Student: Which surface does this nanobody cover on the nitrogenase-associated protein from Bradyrhizobium? Both chains are numbered sequentially, with no antibody scheme.

Target: MATIIFYQKPGCATNARQIQALKSAGHNVIAQDILKKPWDAEELRGFFGNMPVGSWFNRAAPRIKSGEVNPDTIDAASALALMVGDPLLIRRPLIDVDGARCAGLDHEPVLSLLGRKTQDDLEGCLHEANRTRCPQM

Starting binder: QVQLVESGGALVQPGGSLRLSCAASGFTVRSRIMRWYRQAPGKEREWVAGMYKNSDRTSYEDSVKGRFTISRDDARNTVYLQMNSLKPEDTAVYYCNVFKGGYYWGQGTQVTVSS

Backbone model:
Amino acid sequence: MATIIFYQKPGCATNARQIQALKSAGHNVIAQDILKKPWDAEELRGFFGNMPVGSWFNRAAPRIKSGEVNPDTIDAASALALMVGDPLLIRRPLIDVDGARCAGLDHEPVLSLLGRKTQDDLEGCLHEANRTRCPQM
Amino acid sequence: QVQLVESGGALVQPGGSLRLSCAASGFTVRSRIMRWYRQAPGKEREWVAGMYKNSDRTSYEDSVKGRFTISRDDARNTVYLQMNSLKPEDTAVYYCNVFKGGYYWGQGTQVTVSS
């Protein structure tokens, strides 16, 4: 059993199912609104690990769709500064598992937490994870 | 090391006011984002207010905006939460928080709003 802080946009059906899958696997999940709290750049950086900078972004965000922000050409420091000022740009979910931080469910430590019995439930959630159910604005 | 000590929690009537204090040691409060959280019985801990580092910029959860004010006294290395127009929904344990290579929390201070 792990304690998981799950940073989401409330009302997102995909995030809700992901949270339920982790709870069904026996973990203590604490959901929090990614858009409301002030973020520190050092704090955010720890969620992204060795991921490419372009993958740190919520590409559905209006400023990215419009071309105002280009995730594929921006450096890490500039990306974090933008995200601190506009959390809508941050890729969701951000996950903290007992102090180990990551972005998304497709990386460790989250993959290890999902276990065999939860795989069937999560396969349903993963199929729905490609749906654009989460409100962007 | 990093230490946060909250105080000022009390029992108050609806419409009342309280000021919470968070005395910090092991770092300078101006150099870090300082945050207040609260946890009501049976609920998840939720962010309430934040103060940006090296500035006077502040941010609030929607349900407290206009009623609560976060402030900082750099000389005393202390952060405050002024809570006005208190409602029963504000009943919670209030926690001070900082990120400095990891998350640090105080012990919390109980605020109870009841007639």

Tutor: It covers the target's K36–D40 loop, helical E42 and E43, and strand residues I30 and R101. The structures and outcomes we discuss come from a structural model, so they are plausible predictions, unconfirmed by measurement.

Student: What does R35W/F99Y do? In CDR1, R35 pairs with target E43 and hydrogen-bonds to the P38 backbone, close to positive K37. In CDR3, F99 lies against target E42, E43 and R101.

Tutor: The design is a better predicted binder and becomes the parent sequence. W35 keeps the backbone bond and contacts target K37, P38, D40 and E43, while Y99 adds a hydrogen bond to R101. Binder K53 loses its salt bridge to D40. Relieved repulsion, the added hydroxyl, or both may help.

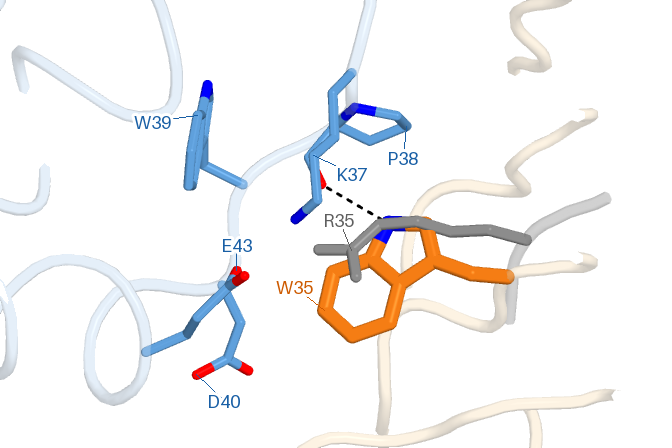
R35W beside target K37, P38, D40 and E43, with the old side chain gray, the new one orange and the target's residues blue. Here and below, any dashes link polar atoms that lie close in one sampled model; a bond that most other predictions lack is treated as absent in the text.

Student: And I33T/Y52Q? I33 rests on target P38, W39 and D40, and Y52, in CDR2, on P38.

Tutor: The modelled interaction gets stronger, so both mutations stay. T33 touches only P38, Q52 grazes target P38, W39 and V84, and binder S59 loses a hydrogen bond to the K36 backbone. These sparser contacts don't explain the gain.

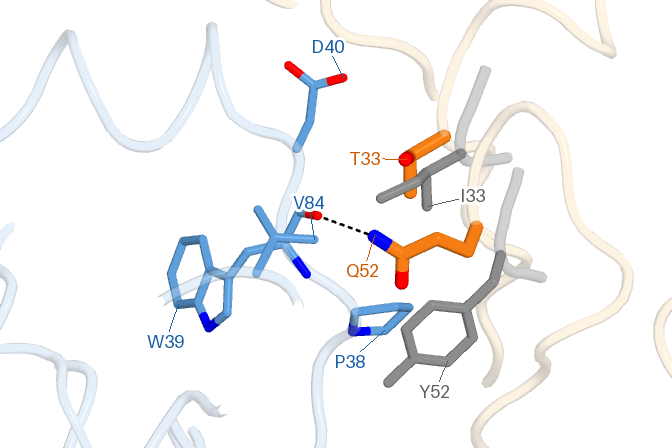
I33T/Y52Q with target P38, W39, D40 and V84.

Student: What about Y99F/Y103D, in CDR3? Y99 hydrogen-bonds to target R101, and Y103 to E43.

Tutor: It scores far below the parent sequence and has no reliable placement. Both bonding hydroxyls are gone, and aspartate may repel E43.

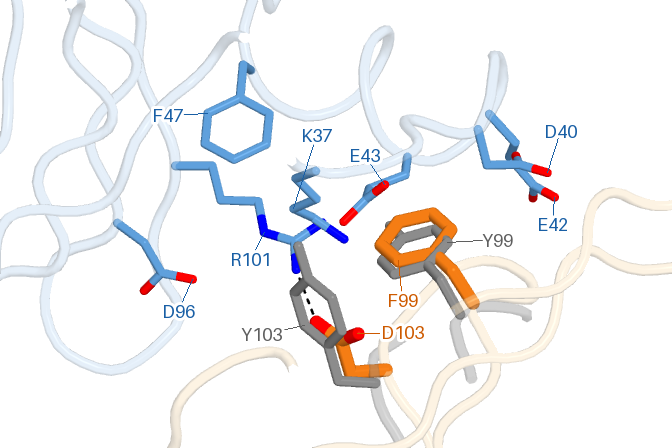
Y99F/Y103D with target E42, E43, R101 and their neighbours.

Student: How does S59H/Y99S fare? S59, in CDR2, touches target P38, while Y99 covers E42, E43 and R101.

Tutor: By the model, it is much less likely to bind, and its position is uncertain. Serine may be too short to replace the ring, or histidine may crowd P38.

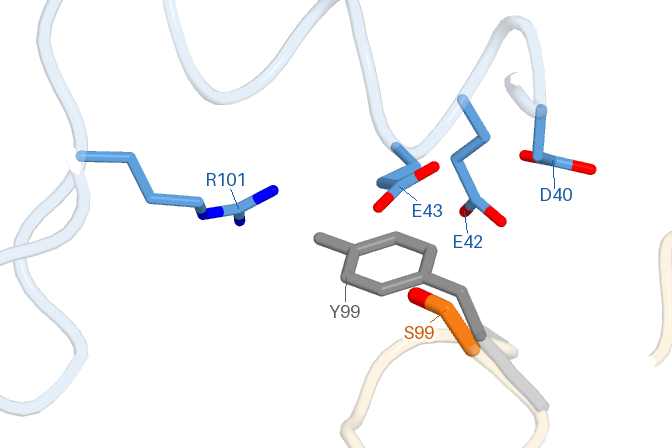
Y99S, laid onto the parent sequence's pose, with target D40, E42, E43 and R101.

Student: K53V/Y99Q changes that same tyrosine, plus a CDR2 lysine that just brushes target D40. What happens?

Tutor: It is a far poorer predicted binder, with no trustworthy contacts to read. Glutamine can hydrogen-bond, but perhaps cannot replace a broad, rigid ring.

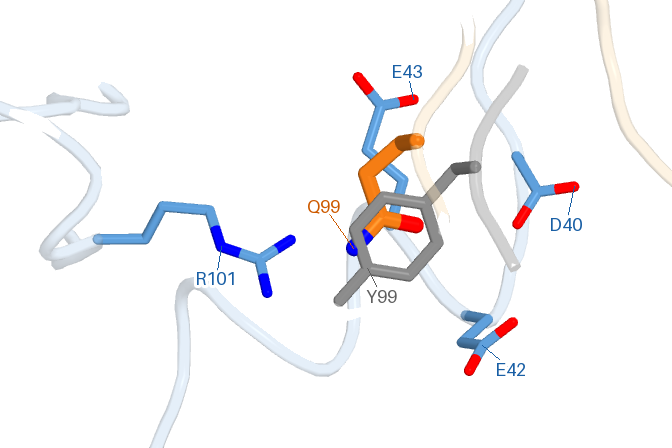
Y99Q with target D40, E42, E43 and R101.

Student: And W35K/K100L? W35 lies across the target loop and E43, whereas K100, in CDR3, hardly reaches E42.

Tutor: This is expected to reduce affinity sharply, and the model cannot place the binder with confidence. Lysine at 35 removes aromatic surface and may restore repulsion with target K37.

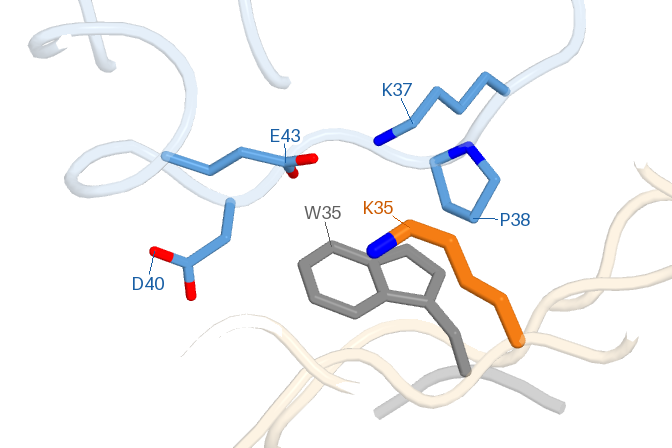
W35K with target K37, P38, D40 and E43.

Student: What does K53Y do alone, given the lysine's faint contact with target D40?

Tutor: It is expected to enhance affinity, and this design becomes the parent sequence. Y53 settles against target D40, A41 and V84. Binder R32 gains a salt bridge to D40, and T33 now touches W39 and hydrogen-bonds to its backbone. The ring probably suits the small nonpolar patch and steadies neighbouring CDR1.

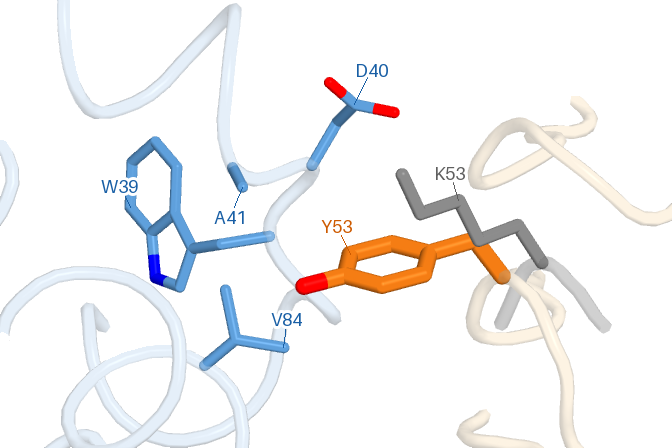
K53Y with target W39, D40, A41 and V84.

Student: Then what of Y53K/Y99F, which alters the rings on that patch and on target E42, E43 and R101?

Tutor: The modelled interaction gets weaker. K53 only skims D40, and the contacts just gained by binder R32 and T33 disappear. F99 keeps its packing without the hydrogen bond. This design still docks and differs from the Y99F/Y103D design only at 103, which implicates the aspartate in that larger loss.

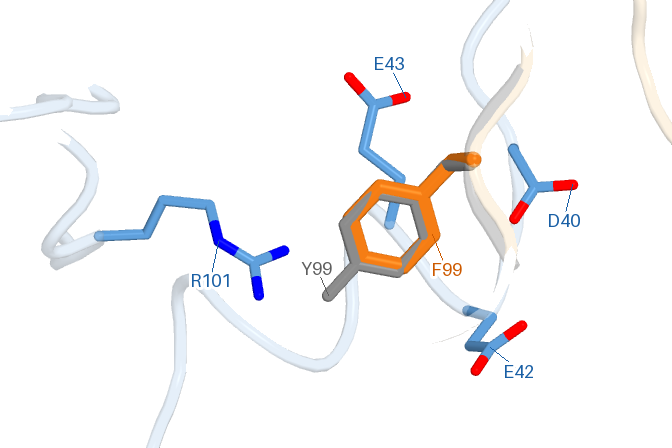
Y99F with target D40, E42, E43 and R101.

Student: How about R57T/Y103V? R57, in CDR2, lightly touches target V84 and G85, and Y103 leans on and bonds to E43.

Tutor: It scores well below the parent sequence, without a dependable pose. Valine lacks tyrosine's reach and hydroxyl, a plausible cause, though R57T may contribute.

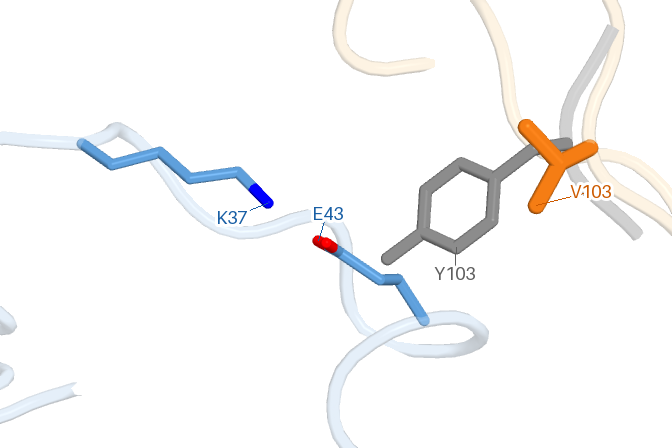
Y103V, laid onto the parent sequence's pose, with target K37 and E43.

Student: And W35Q/Q52V? W35 hydrogen-bonds to the target backbone at P38. In the parent sequence, Q52 now does so at W39 and also touches V84.

Tutor: Binding is much less likely, by the model. The binder shifts, neither new residue holds a steady contact, and its S59 leaves P38. Losing both backbone bonds and the large ring probably loosens its hold on the loop.

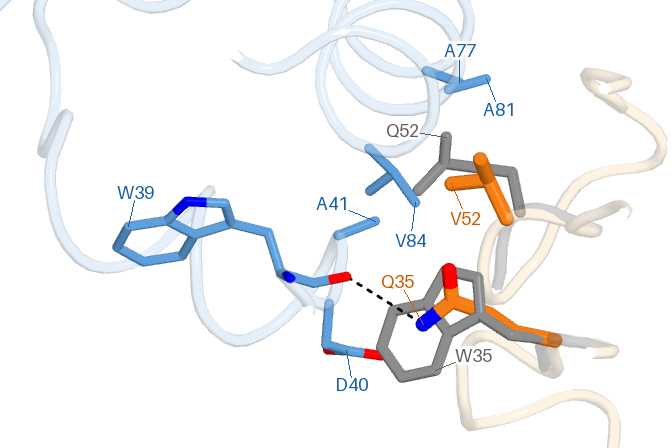
W35Q/Q52V, with the old binder laid onto the new pose, near target W39, D40, A41 and V84.

Student: What if W35R/Y99F restores two starting residues, replacing the tryptophan on the target loop and the tyrosine bonded to R101?

Tutor: That gives a much poorer predicted binder. R35 regains the E43 salt bridge but sits near positive K37, and F99 cannot hydrogen-bond to R101. Binder E44, W47 and S59 lose contacts with target N28, K37 and P38, respectively, although R57 gains one with G85. The salt bridge apparently cannot offset the combined costs.

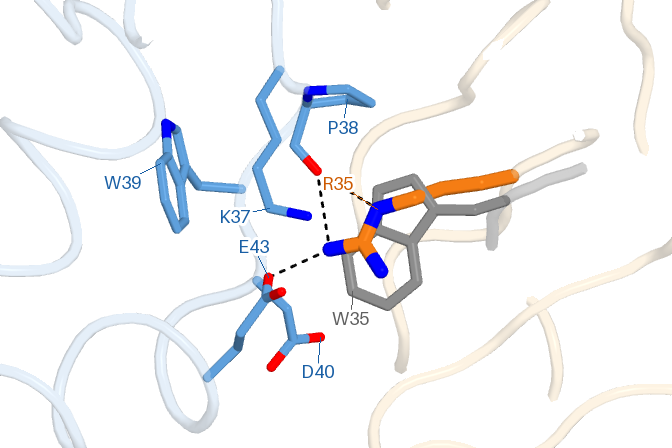
W35R with target K37, P38, D40 and E43.

Student: What comes of R32L/Y53F? R32 pairs with target D40 and E42, and Y53 covers D40, A41 and V84.

Tutor: The modelled interaction gets far weaker. L32 scarcely meets D40, F53 keeps only V84, and binder T33 loses its W39 contacts. Leucine cannot pair with acids, and the tyrosine hydroxyl may help seat the ring, but the effects aren't separated.

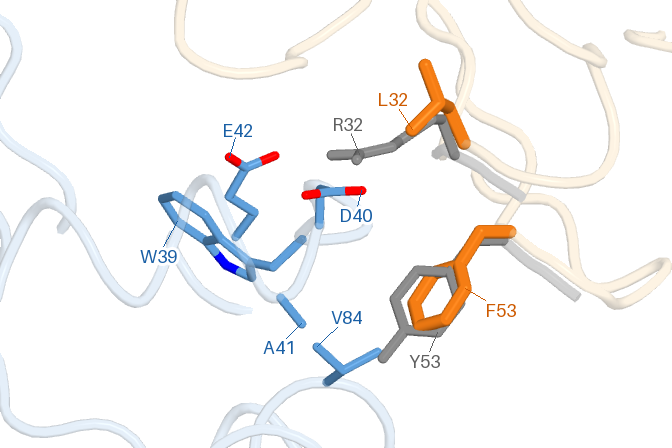
R32L/Y53F with target D40, A41, E42 and V84.

Student: And G101H? This CDR3 glycine hydrogen-bonds to target E42 through its backbone.

Tutor: It scores about level with the parent sequence, so glycine stays. H101 keeps the backbone bond and adds packing and another hydrogen bond to E42. Those may merely repay the cost of displacing water.

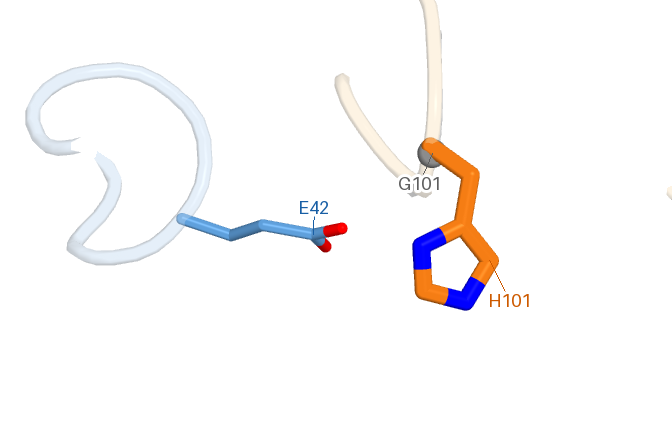
G101H with target E42.

Student: What about Y99L/K100M? Y99 spans target E42, E43 and R101, while K100 grazes E42.

Tutor: A large drop in affinity is expected, and no convincing pose emerges. Like the serine and glutamine designs, this suggests that 99 needs a ring, though each carries a second mutation.

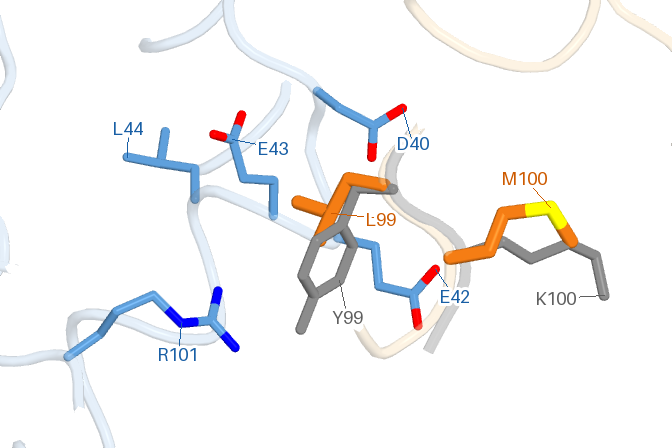
Y99L/K100M, laid onto the parent sequence's pose, with target E42, E43 and R101.

Student: How does T33L/Q52V do? T33 sits along target P38, W39 and D40, and both T33 and Q52 hydrogen-bond to the W39 backbone.

Tutor: It scores far below the parent sequence, and its placement is unclear. Neither nonpolar side chain can make those bonds, which may leave the target backbone without partners.

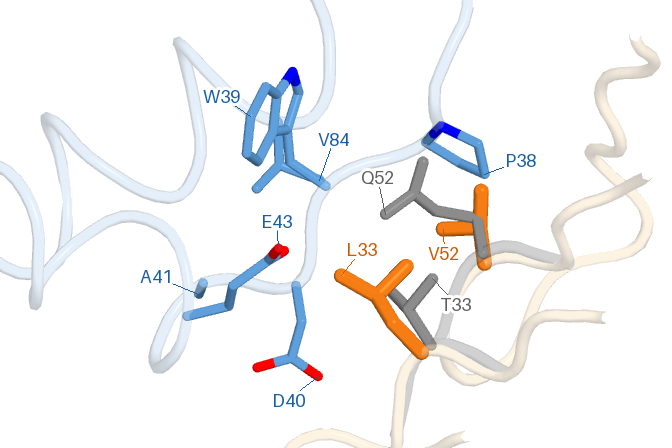
T33L/Q52V, laid onto the parent sequence's pose, with target P38, W39, D40 and V84.

Student: Which design is best overall?

Tutor: The one carrying I33T/R35W/Y52Q/K53Y/F99Y. It is a far better predicted binder than the start, with moderate confidence in its interface.

Final sequence: QVQLVESGGALVQPGGSLRLSCAASGFTVRSRTMWWYRQAPGKEREWVAGMQYNSDRTSYEDSVKGRFTISRDDARNTVYLQMNSLKPEDTAVYYCNVYKGGYYWGQGTQVTVSS

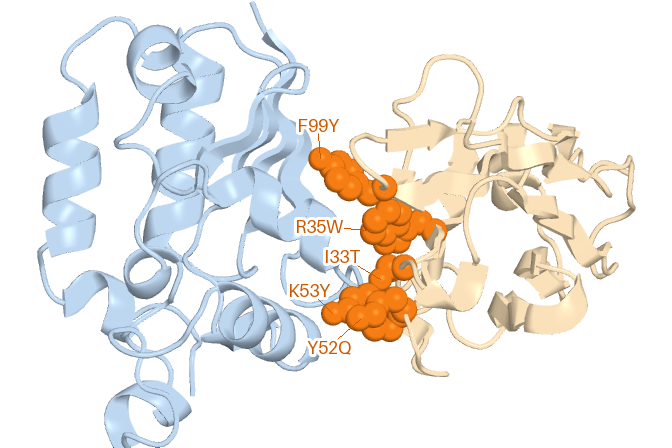
The final complex, with the target pale blue, the binder pale orange and side chains that differ from the start as orange spheres.

Student: So what does this target want from a binder?

Tutor: The predictions favor aromatic rings at several binder positions: W35 on the target loop, Y53 on D40, A41 and V84, Y99 across E42, E43 and R101, and Y103 on E43. They also favor polar T33 and Q52 for the target's W39 backbone, and positive R32 for D40 and E42. The framework contributes too, with W47 on the loop, E44 at target N28 and I30, and D62 paired with K36, though none of these is varied.

Mostly from paired mutations, the predictions argue against a positive charge at 35, losing the ring at 99 or 103, an acid facing target E43, and aliphatic replacements at 32, 33 and 52.